Q: A tryptophan on a loop of this phage tail protein lies against a helix of a 68-residue minibinder. What surrounds it in the starting complex?

The target is: MTNSNTMLHVEQAAFILAKKFPNLVRCRDYWVAHPVHKQTLEQIKTAWVPIWLPAGIPQPTPADLLAWWPEFEAEYALIEASENVRRQRDALLAEVDPLVERAADAGDADREVALRRYRAALRDVPQQVGFPLDVVWPQFPA

The starting binder is: MRVIRVKLDGRSLTLYLHIPGFEEESSSEIERFLKSKGFVVIRFNLPPDADLEESLKRILELLEELLE

Predicted structure:
Amino acid sequence: MTNSNTMLHVEQAAFILAKKFPNLVRCRDYWVAHPVHKQTLEQIKTAWVPIWLPAGIPQPTPADLLAWWPEFEAEYALIEASENVRRQRDALLAEVDPLVERAADAGDADREVALRRYRAALRDVPQQVGFPLDVVWPQFPA
Amino acid sequence: MRVIRVKLDGRSLTLYLHIPGFEEESSSEIERFLKSKGFVVIRFNLPPDADLEESLKRILELLEELLE
């Protein structure tokens, strides 16, 4: 069952355009956007291409983007999941780095070892068999 | 077209625009939407490498040409 009421985010539209027109460059040849509600700032219409500069190529419509989306949806989901996991992993790495330094400065060897193991496991998250859809996050040492 | 407000939040550029409420001949569904609303709010996401000021200037130039 297709979902004809799906609203594309601007990044999904940009992904479709990059795939359909690999010789065109976002923010040089075209721009993608979507309208939002004046007050809530929620997206109210699917993403569109308000600015399209290529000569001789018809400007994609919102209907075109929606029709093309099913072809790329699975690939986009994997890329988005990977980026989300890496972003979360990087945030956790940034939090743990000063804790390792603090444990080392205090001479708390057991704490330092535990934190370094946790940090190493974080670095290895992208190498997990389940990455990026089924990630097992290391447990923060108490 | 008048720019009422520009808001930047990370890579998201939100434009608050006043566009005159009467219509001229329009060539696209997008142009008709913009011209029919009077006040619209539009969100662009900018790529990580985009210069904010140059992107804003270019977007406004191109929207003005579209609405001409």

A: All structures and outcomes here come from a structural model, so they are plausible predictions rather than measurements. That tryptophan, target Trp31, meets binder Phe44, Arg58, Ile59 and Leu62. The binder's third strand pairs with the backbone of target His34 and Val36, while its first helix covers target Trp48. Each variant is compared with the reference, the best design so far.

Q: What does V40D do in the third strand?

A: It is predicted to be deleterious. Binder Val40 has no steady partner, whereas aspartate reaches target Lys38. The charges are complementary, but the binder shifts and its first helix loses contacts with target Pro35, Trp48 and Pro50, which may outweigh the gain.

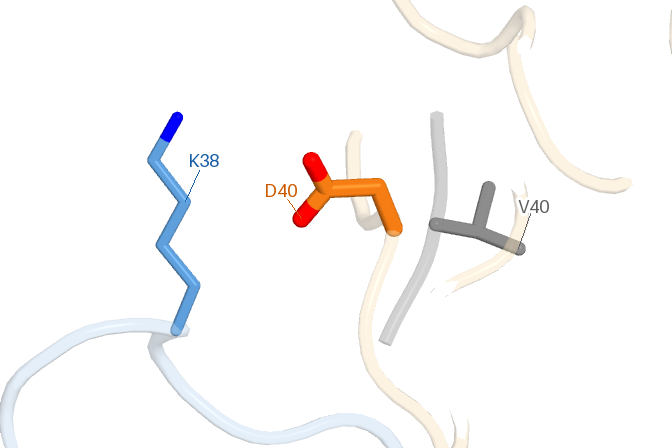
V40D beside target Lys38, with the old side chain gray, the new one orange and target residues blue. Throughout, dashed lines are the polar contacts of just the one model drawn; only those that persist from model to model count as bonds in the text.

Q: And S55T, in the second helix?

A: This is predicted to destabilize the complex greatly. Binder Ser55 makes no lasting target contact, and the variant cannot be placed reliably. Threonine's branched side chain may suit the helix poorly, but the contacts offer no explanation.

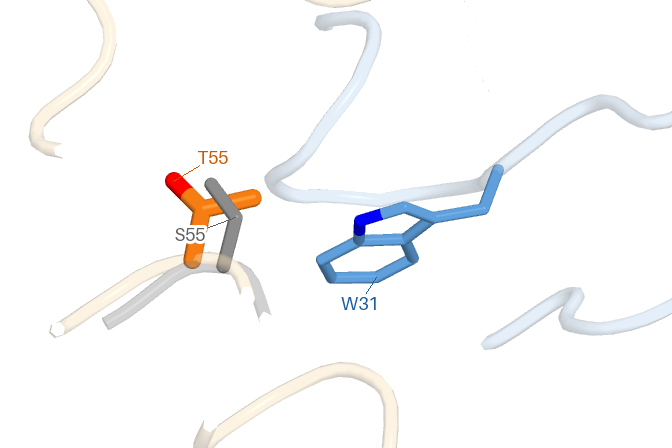
S55T with target Trp31.

Q: What about F33W, V41W and R43F together?

A: The combination is predicted to be deleterious. In the first helix, binder Phe33 rests on target Pro35, Lys45 and Trp48, while tryptophan finds no steady partner. Both strand positions keep their backbone hydrogen bonds, but binder Arg43's bond to the backbone of target Leu41 disappears and the pose moves. No single substitution can be blamed.

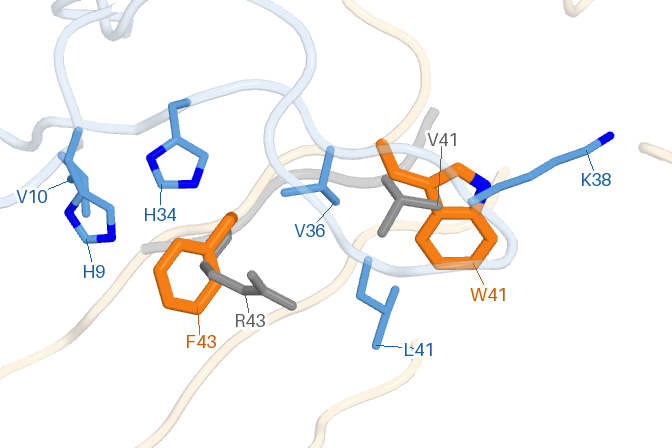
R43F and V41W with target Val10, His34, Val36, Lys38 and Leu41.

Q: How does Y16E fare in the second strand?

A: Destabilization is predicted. Binder Tyr16 only grazes target Lys38 and Leu41, yet with glutamate the binder's placement becomes uncertain. The ring may support the binder's own fold.

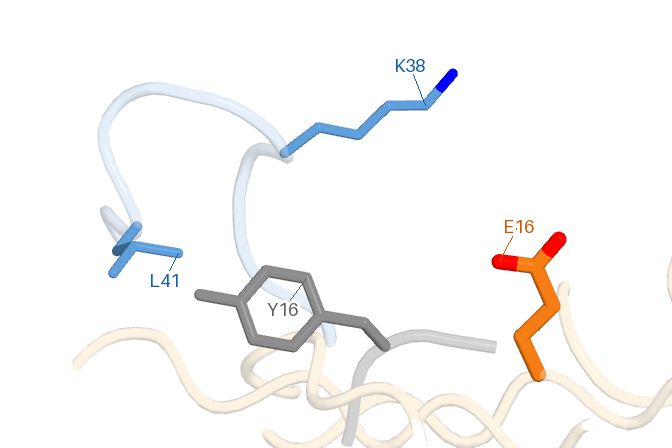
Y16E laid onto the earlier pose, near target Lys38 and Leu41.

Q: And I59T with L66I, both in the second helix?

A: The pair is predicted to be neutral and is not kept. Binder Thr59 stays against target Trp31 and adds a hydrogen bond to it, while position 66 trades a glancing contact with target Pro50 for packing on Ile51. Binder Arg43 loses its bond to target Leu41, so gains and losses may cancel.

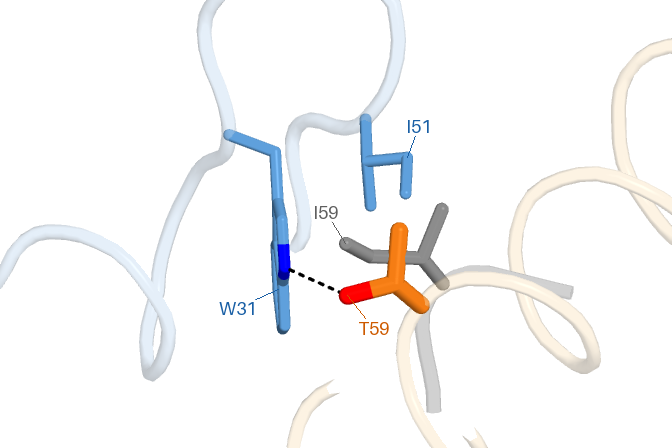
I59T with target Trp31 and Ile51.

Q: What happens with F33Y and I42V?

A: They are predicted to destabilize the complex. Binder Ile42 skims target Ala33, His34 and Pro35, and valine instead meets target Trp48. However, binder Tyr33 gives up the phenylalanine's contacts, and binder Ile30 leaves target Pro50. Either substitution could be responsible.

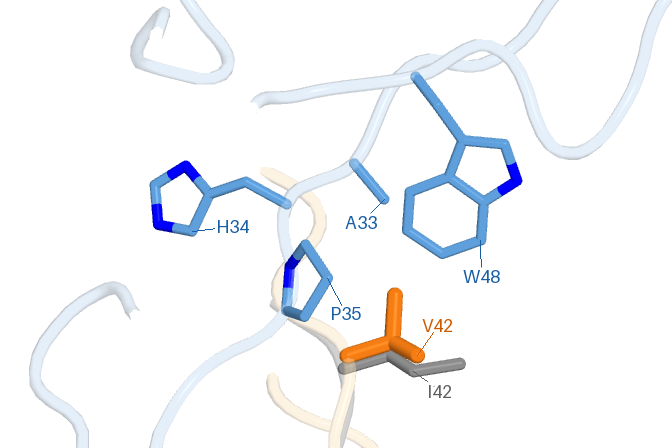
I42V with target Ala33, His34, Pro35 and Trp48.

Q: What about F39E, V41A and E65R?

A: This variant is predicted to be beneficial and becomes the reference. In a binder loop, Phe39 hardly reaches target Lys38, whereas glutamate forms a salt bridge with it. Binder Ala41 preserves valine's backbone pairing with target Val36, and position 65 stays off the interface. Binder Lys7 and Tyr16 also settle against target Leu41 and Lys38, respectively. The charge pair is a plausible cause, though it is not tested alone.

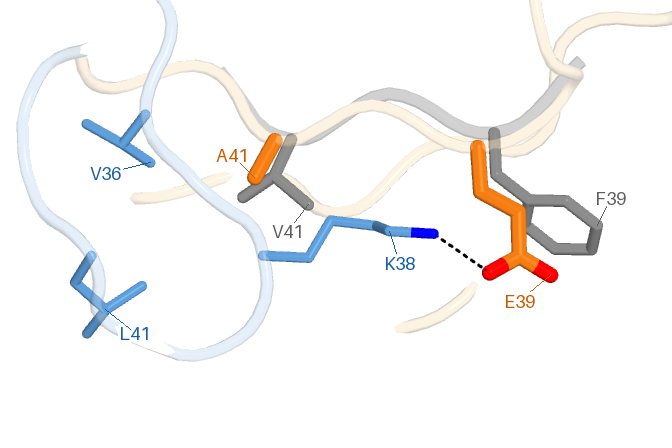
V41A and F39E with target Val36, Lys38 and Leu41.

Q: How does F33K compare with that reference?

A: Its predicted effect is neutral, so phenylalanine stays. Lysine abandons the ring's contacts with target Pro35 and Lys45, which suggests they contribute little in this design.

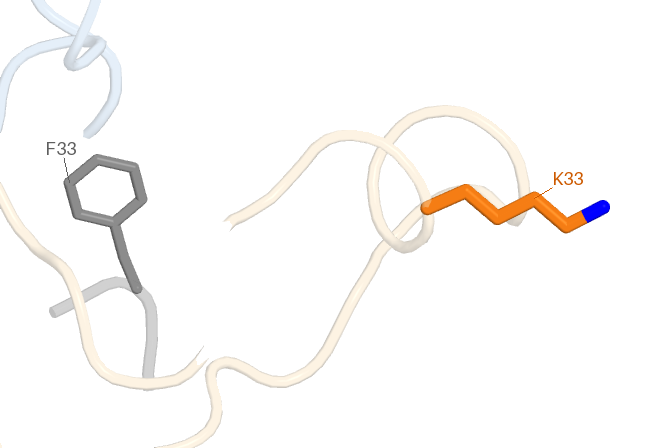
F33K, with the old binder laid onto the new pose and no target residue close enough to draw.

Q: And R43L, in the third strand?

A: It too is predicted to be neutral, and arginine remains. Leucine keeps the backbone bond to target His34 and exchanges target Val36 for Val10 as the binder shifts. The backbone pairing may matter more here than the charge.

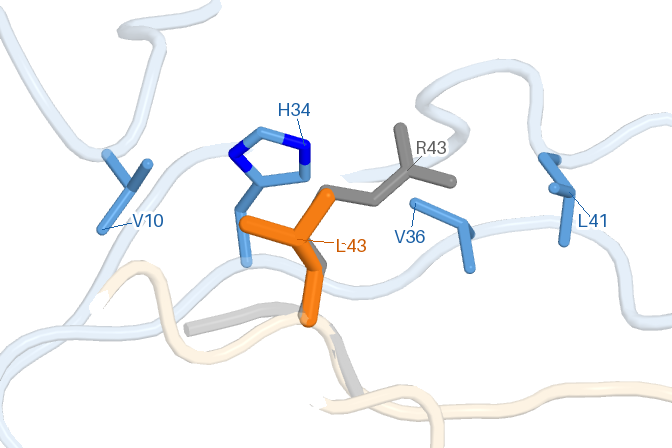
R43L with target Val10, His34, Val36 and Leu41.

Q: What does I59L do?

A: It is predicted to stabilize the complex and is carried forward. Both isomers lie against target Trp31, but leucine branches farther from the backbone and generally suits helices better. It may seat the helix more comfortably: binder Leu62 regains target Leu53, and the backbone of binder Phe44 gains a hydrogen bond to target Arg26.

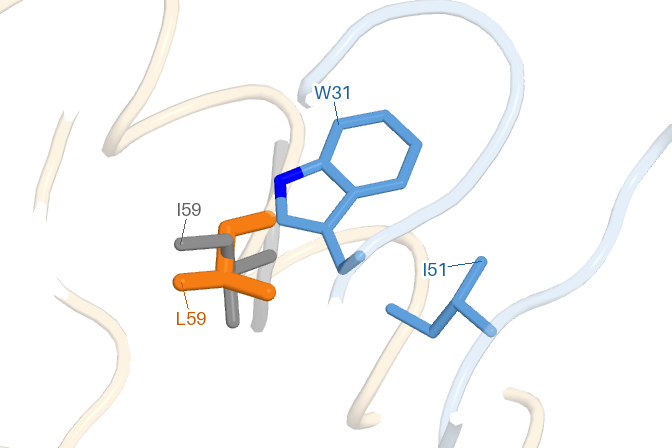
I59L with target Trp31 and Ile51.

Q: How about E39Y with L62M?

A: The prediction is strongly deleterious. Binder Tyr39 touches target Lys38 and makes a backbone hydrogen bond to it, but the salt bridge is gone. Binder Met62 keeps target Ile51 and Leu53 while losing Trp31, and the first helix sheds contacts too. Weakening separate anchors at once could explain the size of the effect.

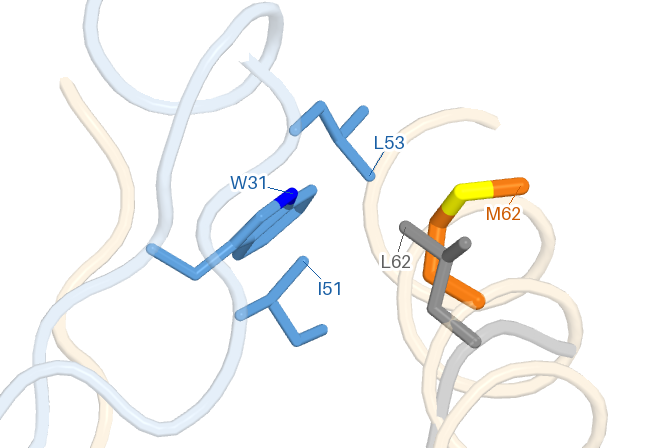
L62M with target Trp31, Ile51 and Leu53.

Q: And L34I, E39Q and L59I?

A: Together they are predicted to be deleterious. Binder Ile34 adds target Pro35 to the leucine's contact with Trp48. But binder Gln39 offers target Lys38 a hydrogen bond in place of the salt bridge, and binder Ile59 comes off target Trp31. Those losses probably outweigh the added packing.

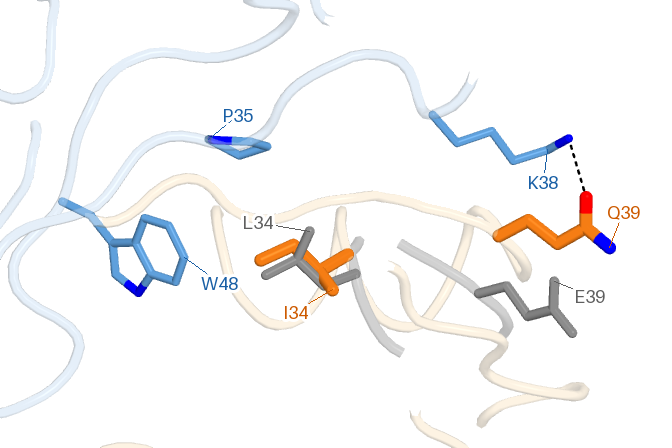
E39Q and L34I with target Pro35, Lys38 and Trp48.

Q: What does I30M do in the first helix?

A: A beneficial effect is predicted, and methionine joins the reference. Binder Ile30 touches target Thr46, Trp48 and Pro62; methionine keeps Trp48 and turns to target Pro35 and Lys45. Its long, flexible side chain may fit better among the rings and the lysine's hydrocarbon stem.

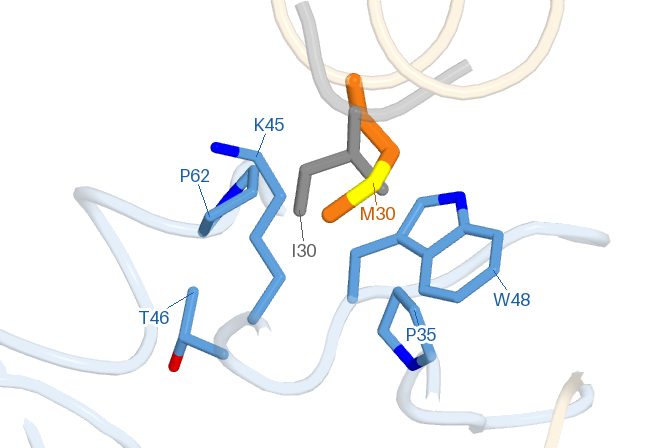
I30M with target Pro35, Lys45, Thr46, Trp48 and Pro62.

Q: And M30Q at the same position?

A: Glutamine is predicted to destabilize the complex. It loses target Pro35 and Trp48 and only brushes Lys45. Since its length resembles methionine's, this patch appears to need nonpolar character as well as reach.

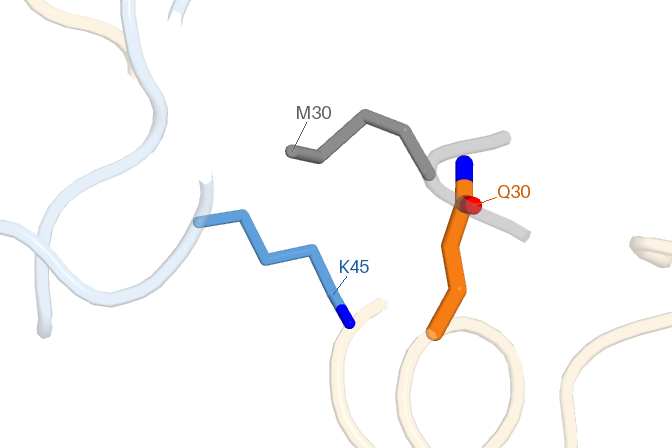
M30Q near target Lys45, with the old binder laid onto the new pose.

Q: What about V40Y with L59I?

A: This variant is predicted to be deleterious. Binder Val40 skims target Lys38, and the larger tyrosine merely skims Lys38 and Val36. Binder Ile59 again loses target Trp31, consistent with a preference for leucine, although the tyrosine may share the blame.

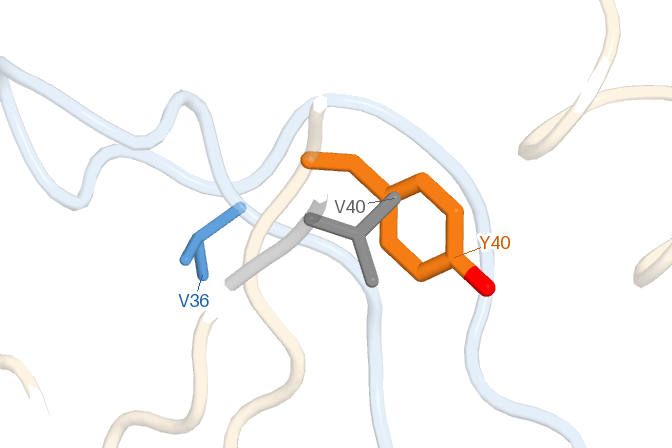
V40Y with target Val36.

Q: How does V40D fare on the present reference?

A: Once more, it is predicted to be deleterious. This time aspartate has no steady partner, while binder Met30 loses target Lys45 and binder Phe33 loses target Ile44. Valine favors strands and may help position the first helix, which loses contacts in both aspartate variants.

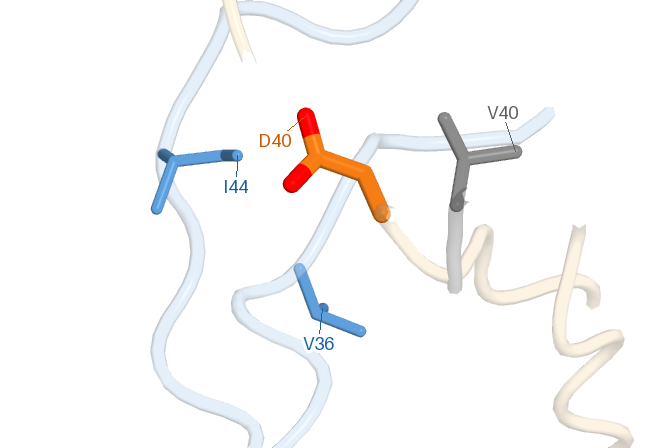
V40D with target Val36 and Ile44.

Q: What happens with K7R, E39R and I42E?

A: They are predicted to destabilize the complex severely. Binder Arg7 keeps the lysine's contact with target Leu41, but binder Arg39 replaces the salt bridge with a like charge near target Lys38. Binder Glu42 stays on target Trp48, adding a hydrogen bond to it and contact with Pro35, while binder Met30 loses target Lys45 and Trp48. Repulsion and a charge in a nonpolar patch may both contribute.

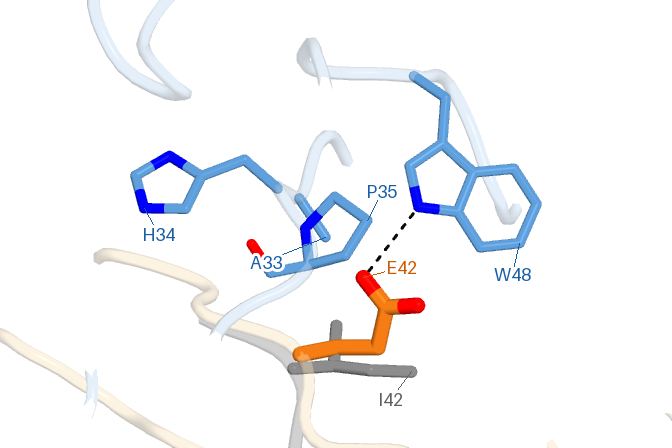
I42E with target Ala33, His34, Pro35 and Trp48.

Q: And T14I with L67F?

A: The pair is predicted to stabilize the complex and is kept. In the binder's second strand, position 14 only grazes target Val36 and Leu41 before and after, and position 67, in the second helix, has no steady target contact either way. Binder Tyr16 gains a hydrogen bond to the backbone of target Lys38, while binder Leu66 leaves target Ile51. The substituted residues' own contacts do not explain the benefit.

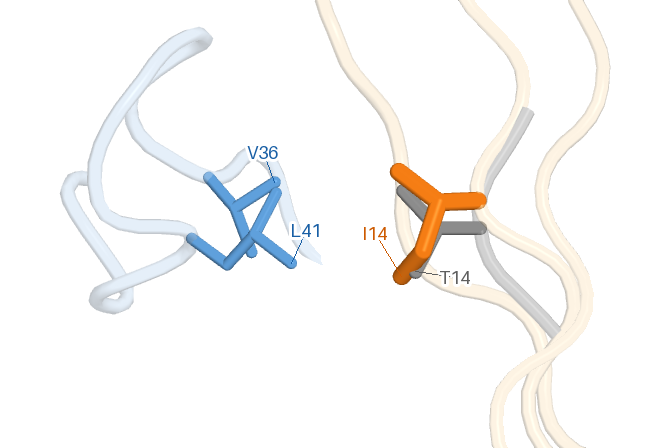
T14I with target Val36 and Leu41.

Q: Which design is best overall?

A: That last variant, which carries T14I, I30M, F39E, V41A, I59L, E65R and L67F. Together these are predicted to be strongly beneficial relative to the start, and the interface is modelled with confidence.

Its sequence is: MRVIRVKLDGRSLILYLHIPGFEEESSSEMERFLKSKGEVAIRFNLPPDADLEESLKRLLELLERLFE

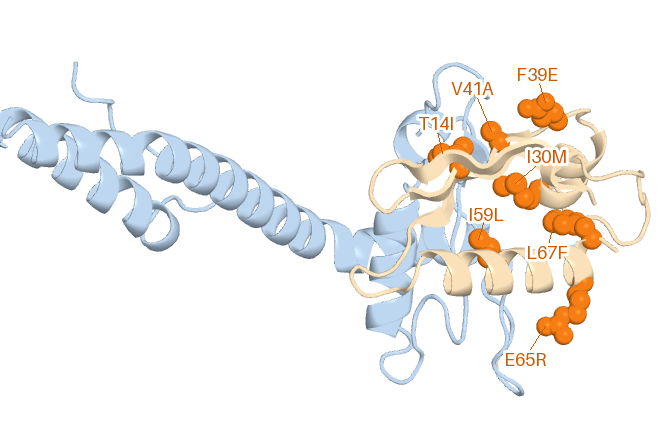
The final complex, with the target pale blue, the binder pale orange and side chains that differ from the start as orange spheres.

Q: What does this target want from a binder?

A: The predictions favor a strand whose positions 41 and 43 pair with the backbone of target Val36 and His34, with alanine sufficient at 41. Around target Trp31, they favor nonpolar packing from binder Phe44, Leu59 and Leu62. Target Trp48 is best served by a flexible, nonpolar binder Met30, alongside Leu34 and Ile42. Near target Lys38 they favor glutamate at binder position 39, although it never changes alone and the final model shows contact without a clear salt bridge.

They disfavor glutamine at binder position 30, aspartate at 40, glutamate at 16 and especially threonine at 55, so even residues with little target contact deserve care. Combinations that remove binder Glu39 while loosening the packing on either target tryptophan are also predicted to destabilize the complex.